Designing a minibinder for archaeal ribosomal protein eL14

The target is eL14, a protein of the large ribosomal subunit in Archaea, and the binder is a helical protein of 94 residues. Nothing here has been tested in the laboratory: all structures and effects on binding are computational predictions.

Target sequence: MSAIEIGRVCVKTKGREAGKRCVVVDIIDKNFVIASGPKELTGIKRRRVNINHLEPTEEKINIKRNTTDEEIRELLEKEEKKT

Starting binder sequence: GPDDEEVDRLLRGFTPEEVDEIMDHAQDEEDIKEIRDRRIRRAARRLYRRFRRRYPGERDFEREDRRAARRYLIAFARFMARFMERRARRRRRR

Structure prediction before any mutation:
Amino acid sequence: MSAIEIGRVCVKTKGREAGKRCVVVDIIDKNFVIASGPKELTGIKRRRVNINHLEPTEEKINIKRNTTDEEIRELLEKEEKKT
Amino acid sequence: GPDDEEVDRLLRGFTPEEVDEIMDHAQDEEDIKEIRDRRIRRAARRLYRRFRRRYPGERDFEREDRRAARRYLIAFARFMARFMERRARRRRRR
Repeated sequence: MSAIEIGRVCVKTKGREAGKRCVVVDIIDKNFVIASGPKELTGIKRRRVNINHLEPTEEKINIKRNTTDEEIRELLEKEEKKT
Repeated sequence: GPDDEEVDRLLRGFTPEEVDEIMDHAQDEEDIKEIRDRRIRRAARRLYRRFRRRYPGERDFEREDRRAARRYLIAFARFMARFMERRARRRRRR
């Protein structure tokens, strides 16, 4: 149901950061995206991520491609307070 | 190019899972330091140094050089995709 797209909140399923949440900030190609937790919120630094190592959640925030980590943090904190 | 051959040699003895770890960590020096296996850490550092030198720019998208850092991450991703494709092709051909 949920798609990997800019603004999608995902959970990493592999690697040292498995289980941590991040947000897709850019889509590079069919194999890779750029994602950020951001680091101060979830521990995941802005980095290239293999799409197969991401599990999308139903949560999506409204951001522009390649926005700042500060904006992502602010929007994620707003979403958390609504729940 | 000649960088591709060196990377192919560097990664030849690693499993797909190890290559994934190398590629995930070779994007940031702090991540490389967290790799416990010395063999994997060394490969990740050598890969990182090749890309950092070729693509000046930082891992810090929060600053004025955000475009340069983005170009670095995209170039790295495309290089890794080419590598994975070459490796898959060689395994089928043998």

The starting design meets a largely basic surface. Around helices 2 and 3, binder D24, D28, D31 and E34 form salt bridges with target R48, K45, R47 and R16, respectively, while binder M23 and Q27 hydrogen-bond to target R48. Helix 5 lays L73, I74, A77, M80 and A81 across a patch of strand residues that includes target I28, F32 and I34. Earlier in that helix, binder R66 rests against target T68, and binder R70 pairs with target D26. Each candidate carries one mutation and is compared with the running best, initially this design.

Candidate 1. Mutating H to N at position 25 leaves the ranking about the same. In helix 2, the histidine only grazes target R16, whereas the asparagine hydrogen-bonds to it. The new bond brings no clear predicted gain, and the mutation is not kept.

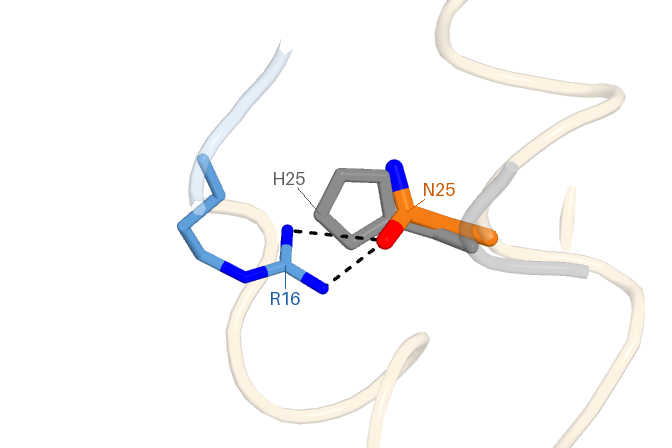
H to N at position 25 with target R16; in the close-ups, the old side chain is gray, the new one orange and target residues blue. Here and below, any dashes link polar atoms that lie close in one sampled model; the description keeps to bonds found in a majority of the models.

Candidate 2. E to H at position 34 is computed to be roughly neutral. This helix 3 residue still packs against target R16 but loses its salt bridge, which therefore seems dispensable in the starting design. E34 stays.

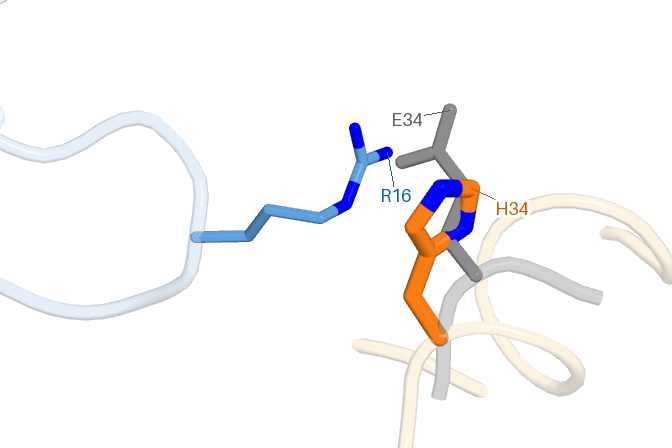
E to H at position 34, with target R16.

Candidate 3. With E to D at position 62, predicted affinity hardly moves. Neither acid makes lasting contact with the target from this loop. Packing against target R16 passes from binder E34 to H25, and the running best is unchanged.

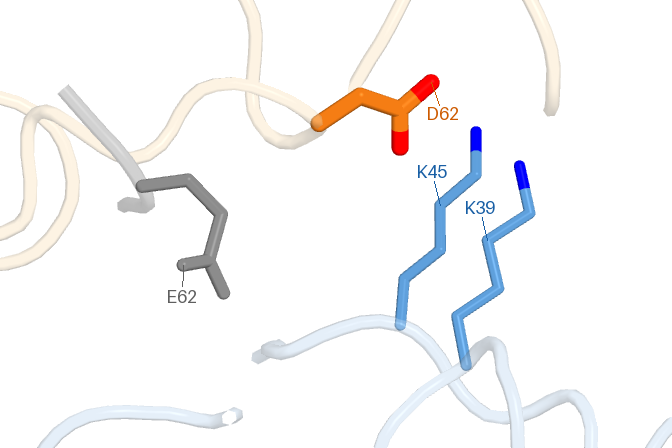
E to D at position 62, with target K39 and K45 and the old binder superimposed on the new pose.

Candidate 4. D to E at position 20 ranks level with the running best. The aspartate in helix 2 brushes target H53, and the longer glutamate also reaches target N50. Both touch only lightly, which may be why length matters little. D20 is retained.

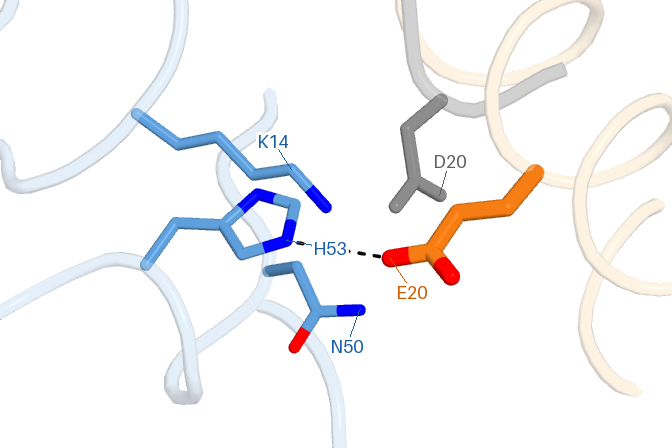
D to E at position 20, with target K14, N50 and H53.

Candidate 5. Changing R to Q at position 66 has little computed effect. The arginine's packing on target T68 gives way to glancing contacts with target R46, T67, T68 and D69, and binder E34 stops packing on target R16. The arginine seems to contribute little in this setting, and the mutation is set aside.

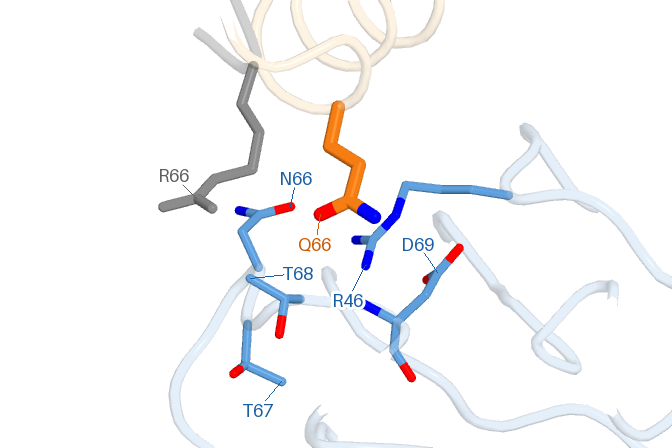
R to Q at position 66, with target R46, N66, T67, T68 and D69.

Candidate 6. R to K at position 36 makes no appreciable difference to the ranking. Both side chains are positive, and neither engages the target steadily from this loop. The starting design remains the running best.

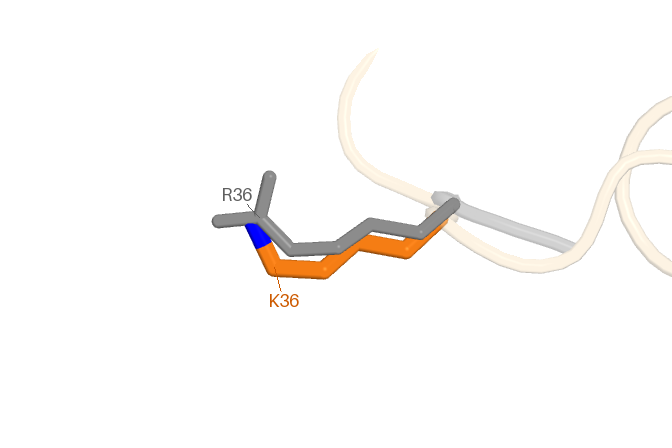
R to K at position 36, with the old binder superimposed on the new pose and no target residue near enough to draw.

Candidate 7. When D becomes Q at position 24, predicted affinity decreases. The aspartate in helix 2 forms a salt bridge with target R48, which neutral glutamine cannot do. The variant has no reliable modelled placement, so its contacts are unknown, but the lost charge is a plausible cause. D24 stays.

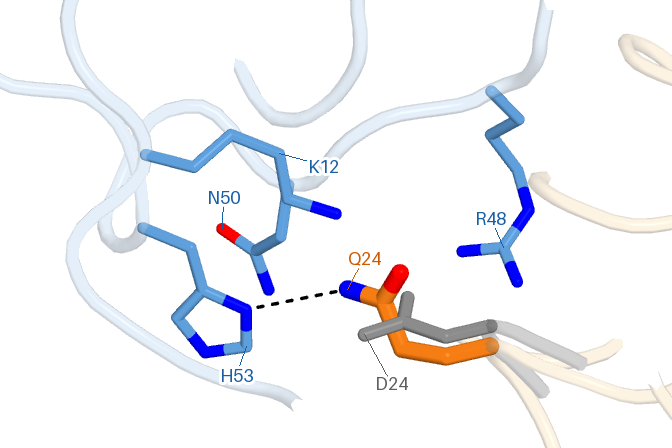
D to Q at position 24, with target K12, R48, N50 and H53.

Candidate 8. Q to V at position 27 ranks lower. This loop glutamine packs against target R48 and hydrogen-bonds to its backbone. Valine is shorter and has no polar side-chain group, which may explain why the complex can no longer be modelled with confidence. The mutation is dropped.

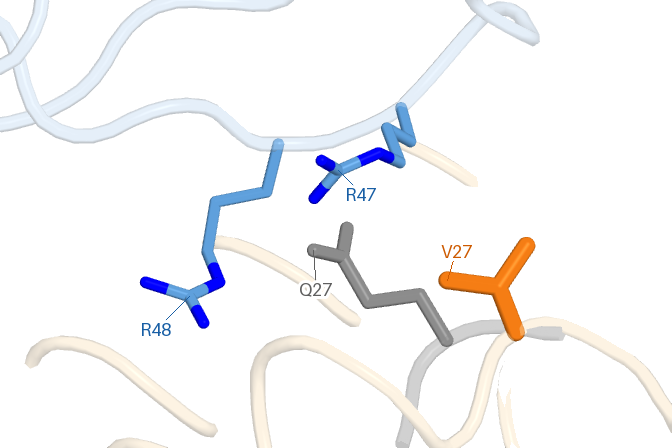
Q to V at position 27, with target R47 and R48.

Candidate 9. A to W at position 77 is computed to be unfavorable. The alanine in helix 5 fits against target I28 and R48, where there is probably no room for an indole ring. Crowding is only an inference, since the variant's binding arrangement is uncertain. A77 is retained.

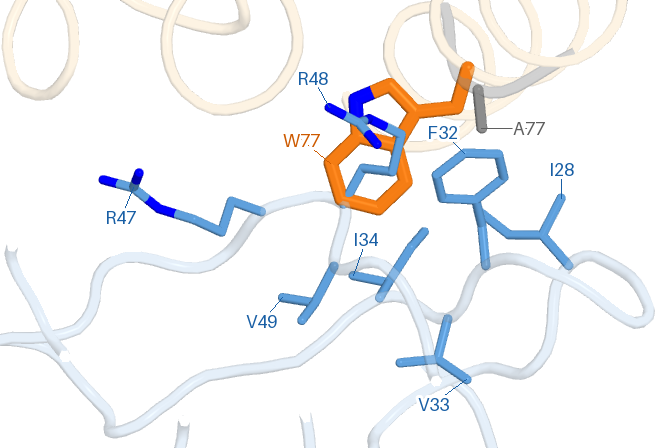
A to W at position 77, superimposed on the earlier pose, with target I28, F32, V33, I34, R47, R48 and V49.

Candidate 10. With M to V at position 80, predicted affinity increases. Both side chains pack on target F32 from helix 5, and binder Q27 loses its packing on target R48, so the contacts alone do not explain the gain. A compact, less flexible side chain may fit the aromatic ring at lower cost. This candidate becomes the running best.

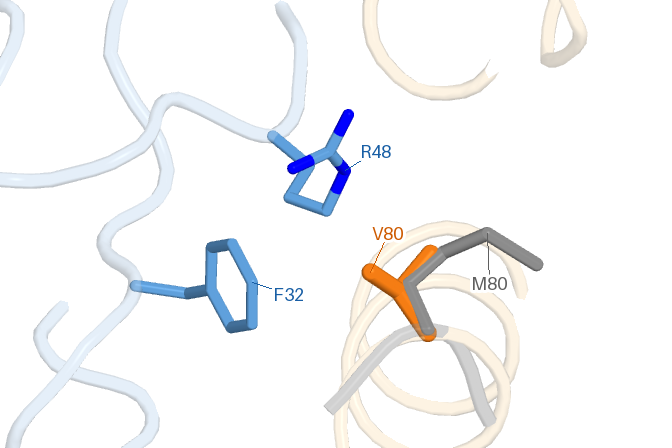
M to V at position 80, with target F32 and R48.

Candidate 11. R to L at position 66 ranks about even with the running best. Here the arginine packs on target N66 and T68 and hydrogen-bonds to the backbone of that asparagine. Leucine preserves the packing and bonds to target N66 through its own backbone, an apparently even exchange. Binder Q27 also regains its packing on target R48. The mutation is not adopted.

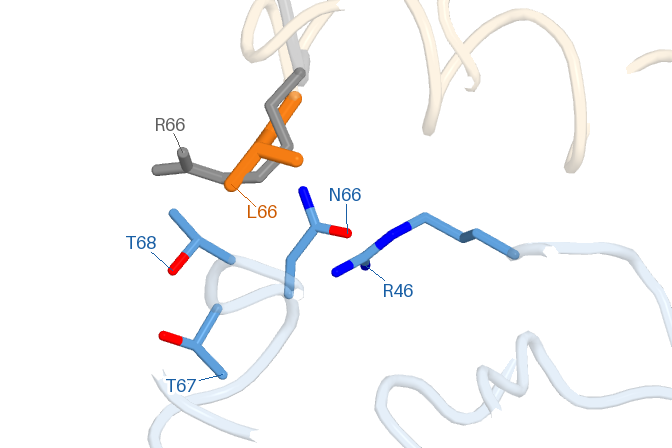
R to L at position 66, with target R46, N66, T67 and T68.

Candidate 12. Mutating E to R at position 34 is computed to be about neutral. In the running best, the glutamate packs on target R16 without a salt bridge, so there is no ion pair to lose. The arginine brings a like charge close to target R16 without an evident net penalty, while binder Q27 packs on target R48 again. E34 stays.

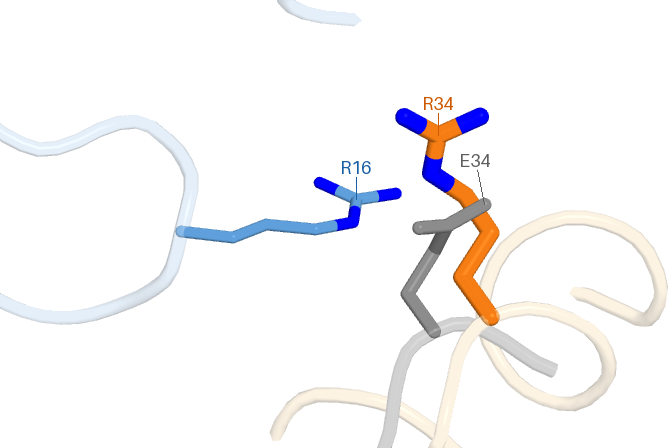
E to R at position 34, with target R16.

Candidate 13. A to L at position 69 ranks higher. The alanine in helix 5 has no persistent contact, but leucine reaches target R46, and binder R66 now packs on target R46 and T67. The hydrocarbon stem of an arginine is a useful nonpolar surface, and covering it probably contributes to the gain. L69 joins V80 in the running best.

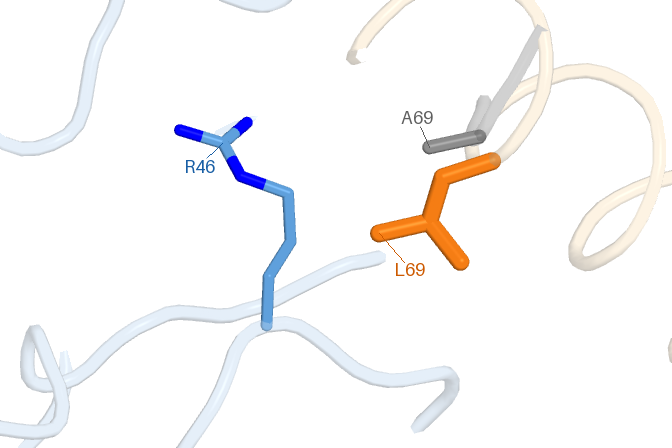
A to L at position 69, with target R46.

Candidate 14. On changing F to N at position 76, predicted affinity increases greatly. The phenylalanine in helix 5 packs against target R48, whereas asparagine hydrogen-bonds to it, suggesting that a small polar partner suits this arginine better. The wider interface also adjusts. Binder D31 gains a salt bridge with target K45, binder M84 packs on target F32, and binder R66 trades packing on target N66 for a hydrogen bond from its own backbone. Binder D24 loses its salt bridge with target R48. The gain may reflect this whole rearrangement, and N76 is carried forward.

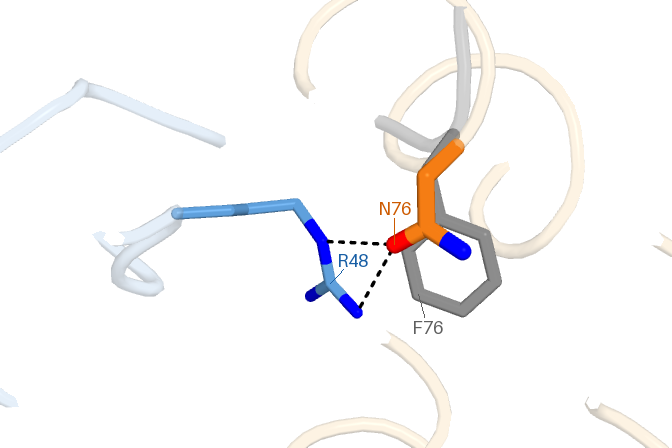
F to N at position 76, with target R48.

Candidate 15. R to L at position 66 ranks far lower. In this running best, the arginine hydrogen-bonds to target N66 and packs on target T67 and T68, despite lying near the positive target R46. Leucine only packs on target N66. Binder D31 also loses its salt bridge with target K45, and binder R70 its packing on target I34 and N66. The same mutation is neutral in candidate 11, so the arginine appears to matter more once its surroundings have changed. R66 stays.

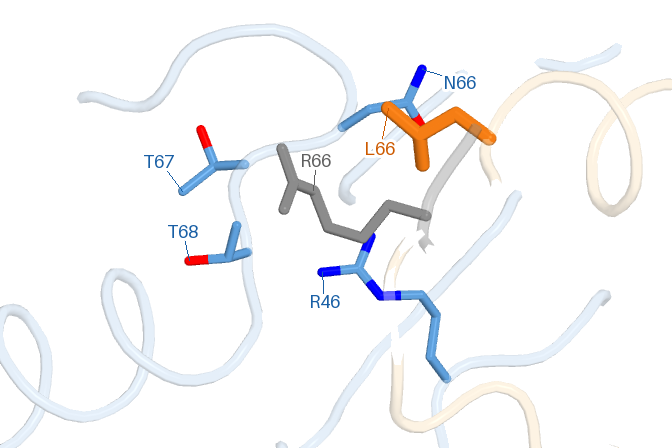
R to L at position 66, with target R46, N66, T67 and T68.

Candidate 16. M to Y at position 23 is computed to be strongly unfavorable. The methionine in helix 2 hydrogen-bonds through its backbone to target R48. Tyrosine instead packs on target F32, and the binder shifts, losing the hydrogen bond from its D20 to target H53 and that from its R66 backbone to target N66. The bulky ring seems to gain its contact by displacing others. M23 is retained.

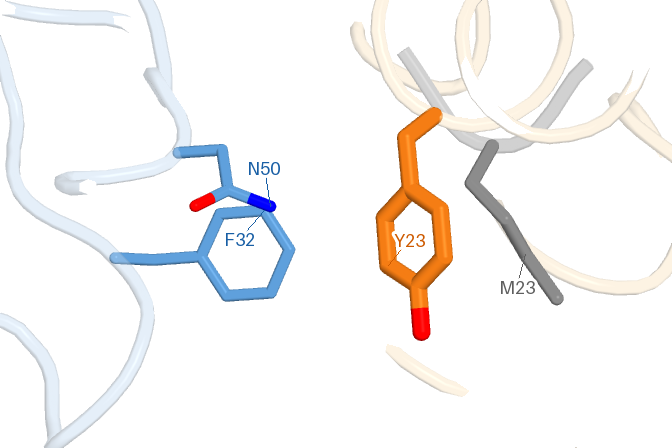
M to Y at position 23, with target F32 and N50.

Candidate 17. With Y to R at position 72, predicted affinity decreases. Neither residue holds a contact with the target from helix 5, so direct interactions do not account for the result. Binder D31 loses its salt bridge with target K45, and binder R66 trades its own backbone's hydrogen bond to target N66 for packing, hinting at an indirect effect. The mutation is discarded.

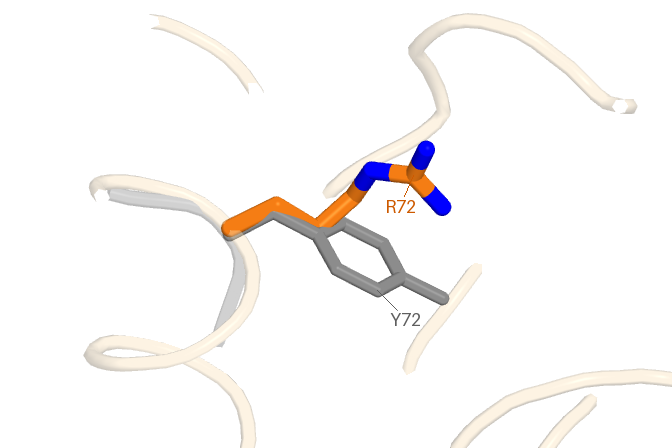
Y to R at position 72, with no target residue near enough to draw.

Candidate 18. E to K at position 34 ranks much lower. The glutamate now both packs on target R16 and forms a salt bridge with it, and the lysine variant cannot be placed with confidence. Reversing the charge may be responsible, but histidine and arginine are tolerated in earlier designs, so any need for an acid appears to depend on the surrounding interface. E34 stays.

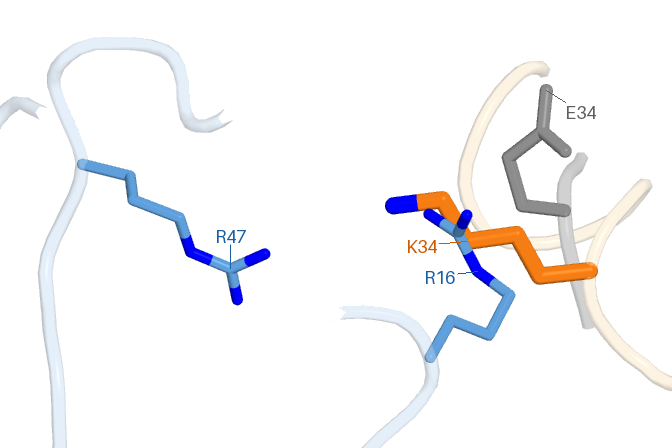
E to K at position 34, superimposed on the earlier pose, with target R16 and R47.

The best design overall is candidate 14, which combines A to L at position 69, F to N at position 76 and M to V at position 80. It ranks far higher than the start, and its interface is predicted with confidence.

Final binder sequence: GPDDEEVDRLLRGFTPEEVDEIMDHAQDEEDIKEIRDRRIRRAARRLYRRFRRRYPGERDFEREDRRALRRYLIANARFVARFMERRARRRRRR

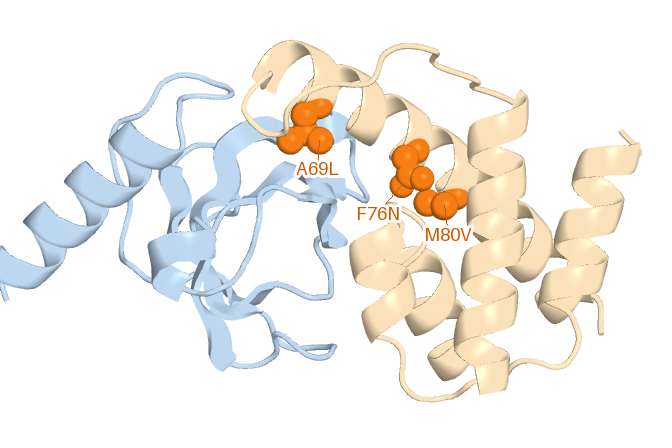
The final complex, with the target pale blue, the binder pale orange and side chains that differ from the start as orange spheres.

On this target, the predictions favor acidic and polar side chains facing the basic residues. Binder D24 and D31 pair with target R47, binder D28, E30 and D31 with target K45, and binder E34 with target R16. Target R48 is best met by a small polar residue at position 76, with hydrogen bonds from binder Q27 and the backbone of binder M23.

Along helix 5, the predictions favor nonpolar side chains matched to the available space: leucine at 69 against target R46, binder L73 and I74 against target I34 and I28, a small residue at 77, and valine at 80 against target F32. Binder R66 holds the target loop from N66 to T68, and binder R70 pairs with target D26.

The changes to avoid, according to these predictions, are large rings at binder positions 23 and 77, glutamine in place of the acid at 24, and valine in place of the polar side chain at 27. In the final interface, lysine at 34, leucine at 66 and arginine at 72 are also disfavored, so a position that tolerates change in one design needs checking again when the interface around it changes.